Nanobody design against the peptide chaperone PqqD

The target is the pyrroloquinoline quinone biosynthesis peptide chaperone PqqD from Chloroflexota: MFNLESIPTPNPDIVGRTVDNEAVLVLPVQGKVKVLNEVGTRVWELLDGNRSVKEIASALHQEYTVDQATAEEDVLEFINDLAKKEMLETI

The starting binder is this nanobody: QVQLVETGGGSVQAGDSLTLSCAASERIDSLYSVGWYRQVPGKEREPVAALKIRFGMPNYADSVEGRFTISRDNAKNTMYLRMSSLKPEDTAVYYCAAVLRRSSGGKTDYWGQGTQVTVSS

Here is the predicted structure of the unmutated complex.
């Protein structure tokens, strides 16, 4: 379970490519493909092993029309969704 | 008040493809999530596919993953369910669904009227 202080990191097995600002993520072991929209792609790009969930939310607050508290809720929800899909390294 | 209108249902053979459309009266970008449910007579509606709007990653029922794709076209304010490799078990009334806010707990706020999909063996 991730929280605001967690530093989420992508599952290293995932191969990604961005097309028209939307990430196409391939999960080779599962044989699945996931596509994210522009905002979801930005979050995925920020999963660089150096940012907490709160810091990712702060980046969205700065870059989009969303307040910090809402960004924190949205990013945390998204991060836990990614974890359920095995798209993140386990903590 | 969000109005949802489904089209594209019909009768097809097992193995065929079919695409359902859902036109929304509100901008899809203003919703928390959109999705598709289906219902066989005498059973509860079951979720088929959902798309949370903020980040755009879809979720599918296990029984349809790999065969069905949810998508949208913002210019047409329309959501789609592309169904391939259809099976007789996919026979149901399909409903477009919308959730306005996260506080709904994932419960659907608005439903379309439904469109029948019938898959013959």
């Amino acid at each position: 379970m991730f929280n605001l202080e967690s530093i989420p990191t992508p599952n290293p097995d995932i191969v990604g490519r961005t097309v028209d600002n939307e990430a196409v993520l391939v999960l080779p072991v599962q044989g699945k493909v996931k596509v994210l929209n522009e905002v979801g792609t930005r979050v995925w790009e920020l999963l660089d092993g150096n940012r907490s969930v709160k810091e990712i939310a702060s980046a969205l607050h700065q870059e989009y029309t969303v307040d910090q508290a809402t960004a924190e809720e949205d990013v945390l929800e998204f991060i836990n969704d990614l974890a359920k899909k095995e798209m993140l390294e386990t903590i | 008040q969000v109005q949802l209108v489904e089209t594209g249902g019909g009768s097809v053979q097992a193995g065929d493809s079919l695409t359902l459309s859902c036109a929304a009266s509100e901008r899809i970008d203003s919703l928390y999530s959109v999705g598709w449910y289906r219902q066989v007579p005498g059973k509860e509606r079951e979720p088929v596919a959902a798309l949370k709007i903020r980040f755009g990653m879809p979720n599918y029922a296990d029984s349809v993953e790999g065969r069905f794709t949810i998508s949208r076209d913002n210019a047409k304010n329309t959501m789609y369910l592309r169904m391939s490799s259809l099976k007789p078990e996919d026979t149901a009334v399909y409903y477009c669904a919308a959730v306005l806010r996260r506080s709904s707990g994932g419960k659907t706020d608005y439903w379309g009227q439904g469109t029948q999909v019938t898959v013959s063996s």

Numbering runs sequentially along each chain, without an antibody scheme. The target's largely helical site has a hydrophobic patch around Val39, Val43, Val75 and Phe78, alongside acidic Glu73, Asp74 and Glu77 and the loop residue Asn37. The binder's CDR2 loop sets Phe55 on the patch and Met57 nearby. Its Lys52 and Arg54, with Arg102 from CDR3, form salt bridges to the acids, while Tyr32 from CDR1 hydrogen-bonds to target Glu77.

Every structure and binding outcome here comes from computation rather than experiment. Each round makes replacements in the template, meaning the best binder so far.

1. What happens with Y32D, K52R, I53L and F55E together? Predicted binding is far weaker, and no reliable pose emerges. Binder Phe55 lies on the hydrophobic patch and Tyr32 bonds to target Glu77, so acids at these positions plausibly bring buried charge and repulsion. The four effects cannot be separated.

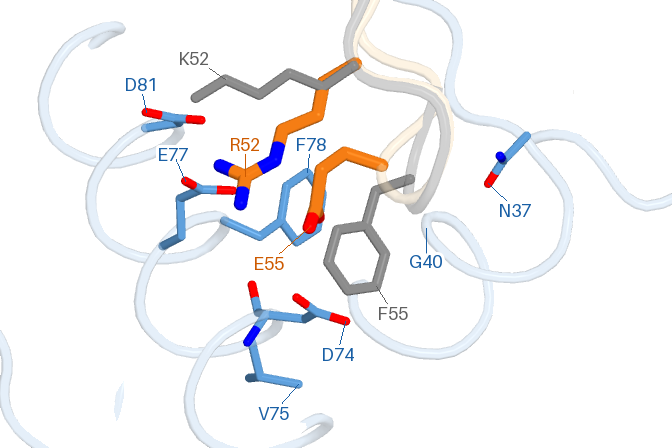
F55E and K52R are overlaid on the template's pose near target Asn37, Asp74, Glu77 and Phe78, with old side chains gray, new ones orange and target residues blue. Dashes in these pictures mark polar contacts in a single prediction; a bond that most other predictions lack is treated as absent in the text.

2. How does the pair F55N and R102K fare? By the model, it is far less likely to bind, and its placement is uncertain. Asparagine offers little of binder Phe55's nonpolar surface, while lysine may not reproduce Arg102's bridges to target Glu73, Asp74 and Glu77.

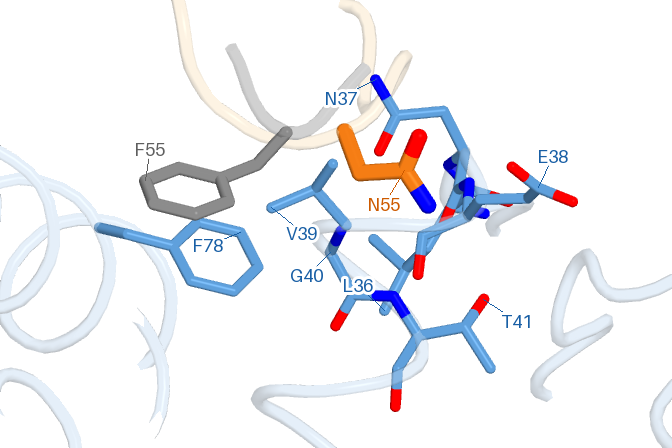
F55N is laid onto the template's pose beside target Asn37, Val39, Gly40 and Phe78.

3. What do I53G and F55Y do? They leave predicted binding far weaker, with no dependable pose. Binder Ile53 bonds to target Asn37 through its backbone, which glycine could loosen. Tyrosine keeps the ring at 55 but may push a hydroxyl into nonpolar surroundings.

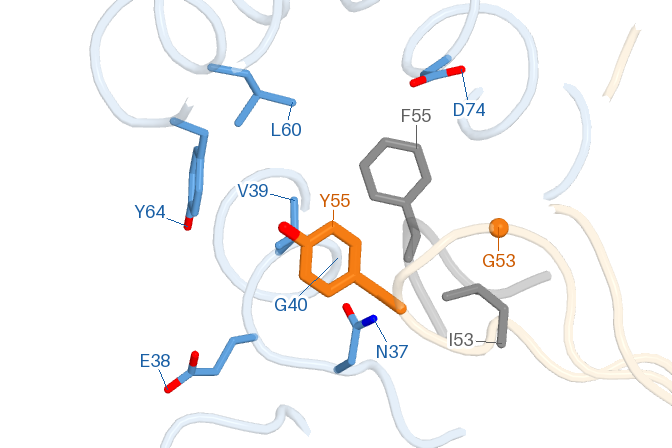
F55Y and I53G appear on the template's pose near target Asn37, Val39, Leu60 and Asp74.

4. What about N59W alone? Predicted binding is weaker. Binder Asn59 hydrogen-bonds to target Lys85, and bulky tryptophan has no side-chain oxygen to accept that bond. This remains an inference, since the variant cannot be placed with confidence.

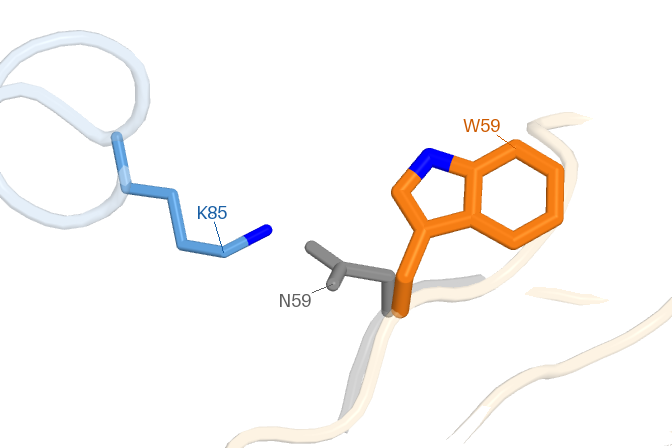
N59W is shown beside target Lys85.

5. Where do Y32M, R54L, F55Y and N59S lead? The variant is much less likely to bind, by the model, and its pose is unresolved. The replacements remove the groups that bond to target Glu77 and Asp74 from binder positions 32 and 54, shorten the partner of target Lys85, and again bring a hydroxyl to the patch. None can be blamed individually.

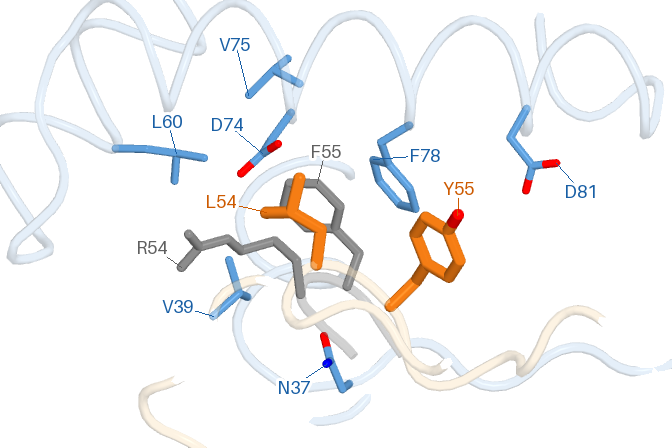
F55Y and R54L are drawn with target Asn37, Val39, Asp74 and Phe78.

6. How does the binder respond to F55L? Predicted binding is stronger, and this becomes the template. Leu55 retains the ring's packing against target Val39, Val43, Asp74, Val75 and Phe78, but not Gly40 or Leu60. The backbone hydrogen bond with target Asn37 passes from binder position 55 to Gly56. Binder Met57 trades target Phe78 for Lys34, and binder Lys52 loses its bridge to target Asp81. A smaller, branched hydrophobe may let the loop settle more comfortably.

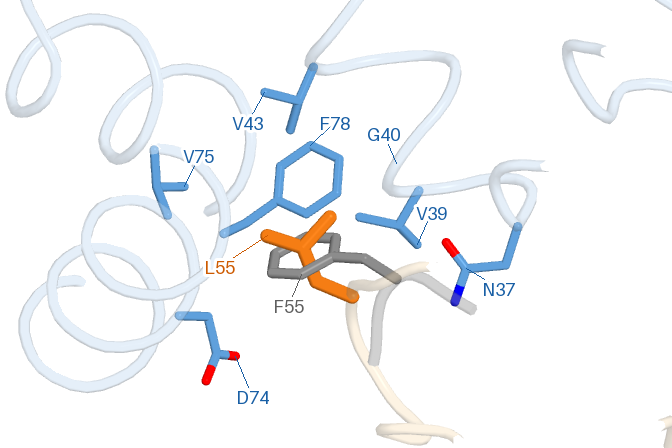
F55L is shown among target Asn37, Val39, Val43, Val75 and Phe78.

7. What follows from Y32E, L55K, M57F and R102K? Far weaker predicted binding follows, without a trustworthy pose. Lysine puts a charge where binder Leu55 meets the patch, and glutamate replaces a hydrogen-bonding partner of target Glu77. Either could hurt, as could the other two replacements.

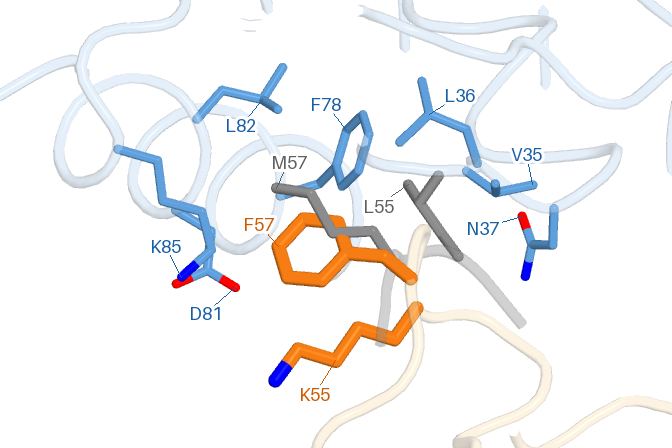
M57F and L55K appear with target Leu36, Asn37, Phe78 and Lys85.

8. What is the effect of R102S? The model rates it less likely to bind. Binder Arg102 bridges to target Glu73, Asp74 and Glu77, whereas serine makes no lasting contact. Binder Arg101 and Lys107 pick up bridges to target Asp74 and Glu73, respectively, but apparently do not make up the loss.

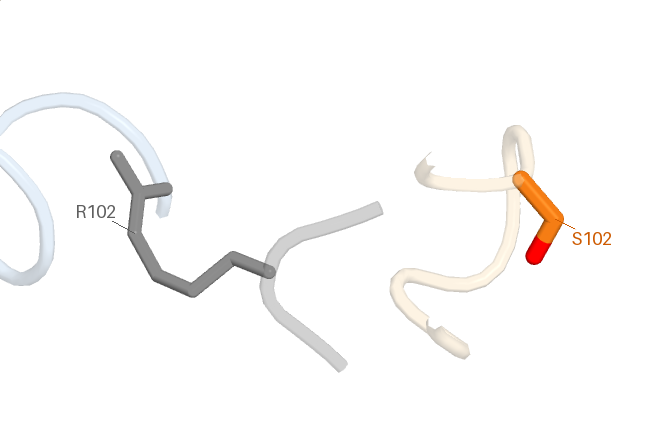
R102S is shown with the old binder laid onto the new pose and no target residue close enough to draw.

9. How do Y32A, K52Y, L55G and R102E play out? Predicted binding becomes far weaker, and the pose is uncertain. Glycine leaves the patch without its leucine, target Glu77 loses its usual partners at binder positions 32 and 52, and glutamate at 102 would face the target's acids. Several losses probably combine.

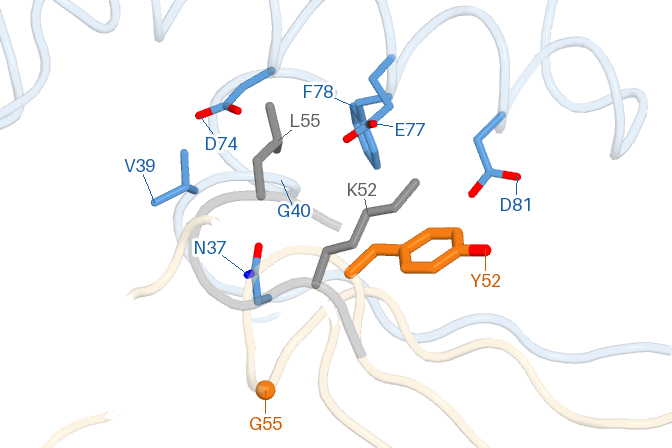
L55G and K52Y are overlaid on the template's pose near target Val39, Asp74, Glu77 and Phe78.

10. What if the replacements are Y32R, K52R, R54Y and L55K? This design is far less likely to bind, by the model, which finds no convincing placement. Extra positive charge might seem to suit an acidic site, but binder Lys55 would land on its nonpolar part, and Tyr54 cannot keep the salt bridge to target Asp74.

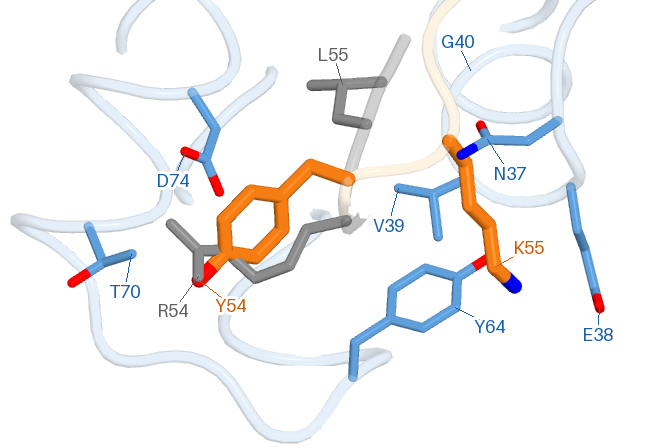
L55K and R54Y sit on the template's pose beside target Asn37, Val39, Tyr64 and Asp74.

11. What does R54L do by itself? Predicted binding is about the same, so the template stays. Leu54 gives up the bridge to target Asp74, packs against that residue and Val39, and keeps the backbone bond to target Asn37, although binder Gly56 loses its own. Binder Arg101 and Lys107 gain bridges to the acids, so gains and losses seem to balance.

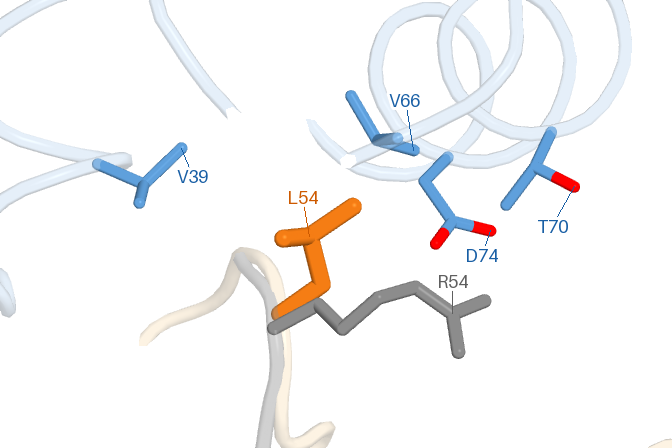
R54L is drawn with target Val39, Val66, Thr70 and Asp74.

12. And L55G with M57Y? Binding is predicted to be far weaker, with no settled pose. Glycine again strips away the side chain covering the patch. A rigid tyrosine may also fit poorly where flexible binder Met57 lies among target Leu36, Leu82 and Met87.

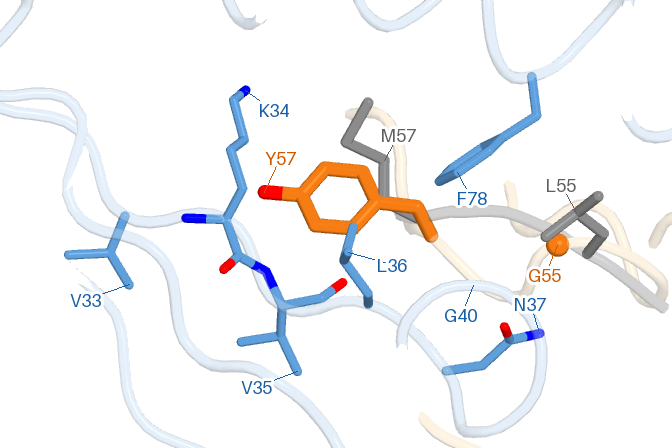
M57Y and L55G are laid onto the template's pose near target Lys34, Leu36, Asn37 and Phe78.

13. What comes of pairing R54L with M57L? The pair is more likely to bind, by the model, and both replacements enter the template. Binder Leu54 again packs against target Val39 and Asp74, while binder Arg101 bridges to target Glu73 and Asp74. Leu57 keeps methionine's contacts with target Lys34, Leu36, Lys85 and Met87 but drops Asp81 and Leu82. Since R54L alone is neutral, M57L appears to make the difference, at least alongside Leu54. The contacts do not show why.

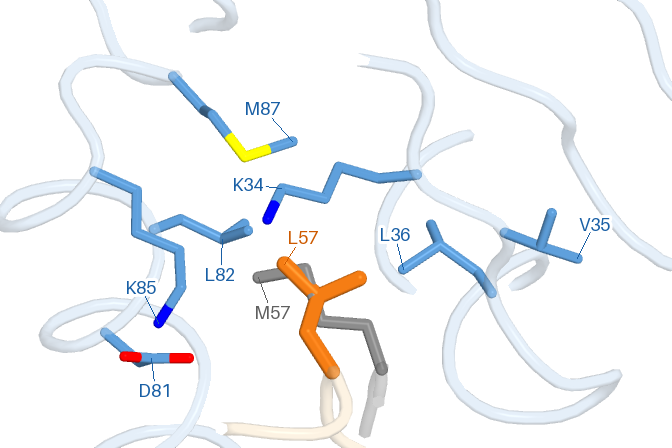
M57L appears among target Lys34, Leu36, Leu82, Lys85 and Met87.

14. How does this template take Y32L and R101E? Its predicted binding turns far weaker, and no pose is reliable. Leucine cannot make binder Tyr32's hydrogen bond to target Glu77. Reversing the charge of binder Arg101 probably turns attraction to target Glu73 and Asp74 into repulsion.

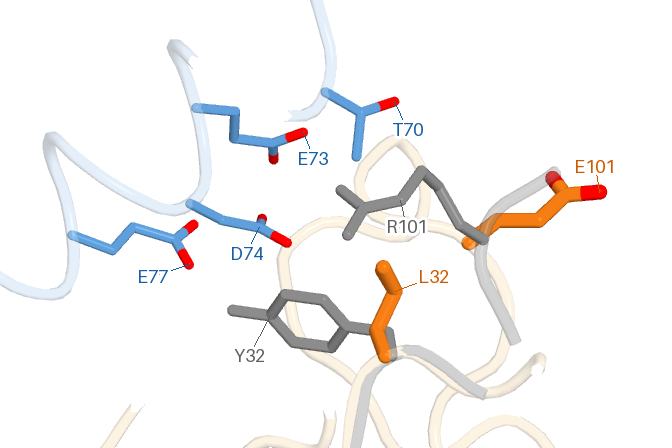
R101E and Y32L are overlaid on the template's pose by target Thr70, Glu73, Asp74 and Glu77.

15. What does G56P bring? It makes the design far less likely to bind, by the model, and leaves its placement unclear. Binder Gly56 only grazes target Phe78, so lost packing explains little. More likely, proline's ring restricts the backbone and disturbs the leucines on either side.

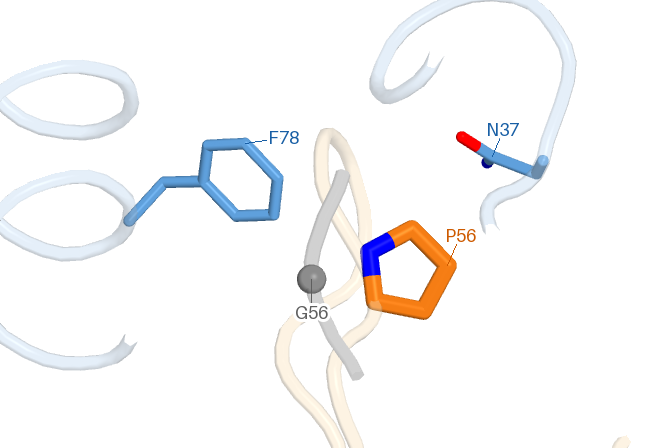
G56P is shown with target Asn37 and Phe78.

16. What results from V34I, G56D, L100R and K107D? Predicted binding is stronger, and all four are carried forward. Binder positions 34 and 100 have no steady target contact before or after, Asp56 just brushes target Asn37, and position 107 loses its bridge to target Glu73. The pose shifts, however. Binder Lys52 gains a bridge to target Asp74, binder Leu54 trades target Asp74 for Val66, and binder Tyr32 gives up its bond to target Glu77 and rests against Thr70. The benefit may lie in this reseating, but no single replacement can claim it.

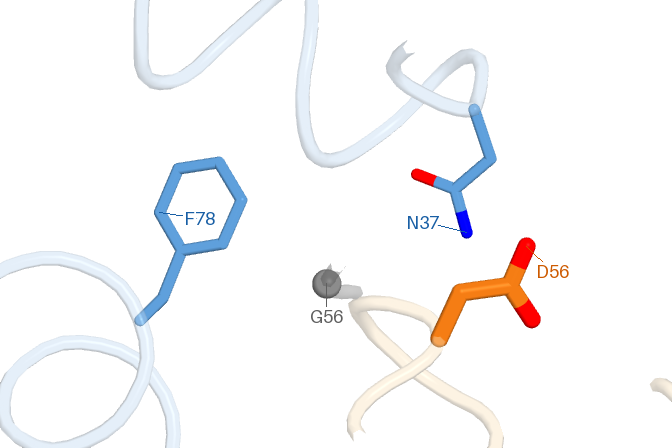
G56D is drawn beside target Asn37 and Phe78.

17. How about K52N, L54I, L55Y and R102H? Predicted binding is much weaker, with the pose in doubt. Asparagine cannot keep binder Lys52's bridges to target Asp74 and Glu77, and both leucines touching target Val39 change shape. Binder Arg102 has no stable contact in this template, so its replacement may matter less.

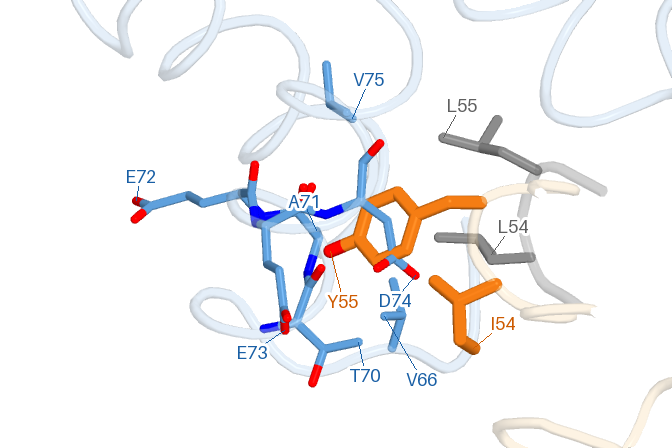
L55Y and L54I lie on the template's pose near target Val66, Thr70, Asp74 and Val75.

18. Where do Y32W and L55Q take the design? By the model, it is far less likely to bind, and it adopts a different pose. Binder Tyr32 touches target Thr70, whereas Trp32 packs against target Val39, Leu60, Tyr64 and Val66 and bonds to Asp74. Binder Gln55 leaves the hydrophobic residues to hydrogen-bond with target Asp74 and Glu77. These new contacts apparently cannot replace a leucine seated on the patch.

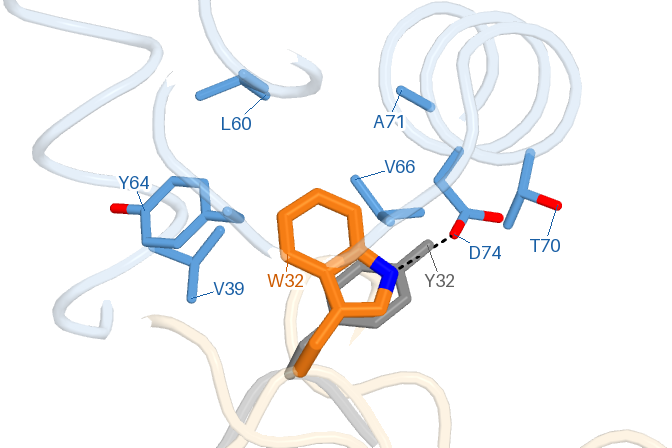
Y32W is shown with the old binder laid onto the new pose, near target Val39, Leu60, Tyr64 and Asp74.

19. What happens with S30G, S33A, R102T and D109V? Predicted binding is essentially unchanged, and the template is kept. None of these binder positions holds a steady target contact beforehand, and afterward Thr102 merely skims target Asp67. Unlike in round 8, Arg102 has no salt bridges to lose, which probably explains the tolerance.

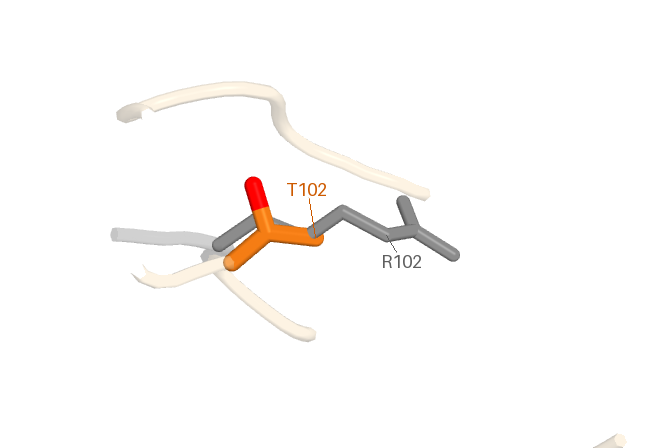
R102T is shown with no target residue near enough to draw.

The best design overall comes from round 16, with far stronger predicted binding than the start and a confidently modelled interface. It carries V34I, R54L, F55L, G56D, M57L, L100R and K107D: QVQLVETGGGSVQAGDSLTLSCAASERIDSLYSIGWYRQVPGKEREPVAALKILLDLPNYADSVEGRFTISRDNAKNTMYLRMSSLKPEDTAVYYCAAVRRRSSGGDTDYWGQGTQVTVSS

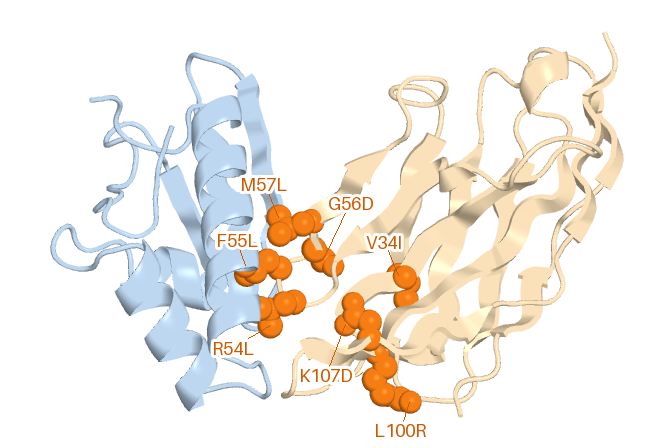
The whole final complex shows the target in pale blue and the binder in pale orange, with side chains that differ from the start as orange spheres.

What, then, does this target want? The predictions favor a CDR2 with compact hydrophobic side chains beside a positive charge. Binder Leu55 covers target Val39, Val75 and Phe78, and leucine outperforms phenylalanine there in a direct comparison. Binder Leu54 packs against target Val39 and Val66 and bonds through its backbone to Asn37, though arginine does about as well in an earlier template. Binder Leu57 ends up against target Asp74, Glu77 and Phe78. Binder Lys52 supplies the charge for target Asp74 and Glu77, while binder Tyr32 packs against target Thr70 and binder Arg101 hydrogen-bonds to it.

The predictions disfavor proline at binder position 56, tryptophan at 59, and removing Arg102 while it bridges the acids. Every variant with glycine, tyrosine, or a polar or charged residue at 55 also fares far worse, as do those with acids at 32, 101 or 102, although these always come with other replacements. Aspartates at 56 and 107 are accepted in the best design, so the negative charge to avoid appears to be that which faces the target's acids or covers its hydrophobic patch.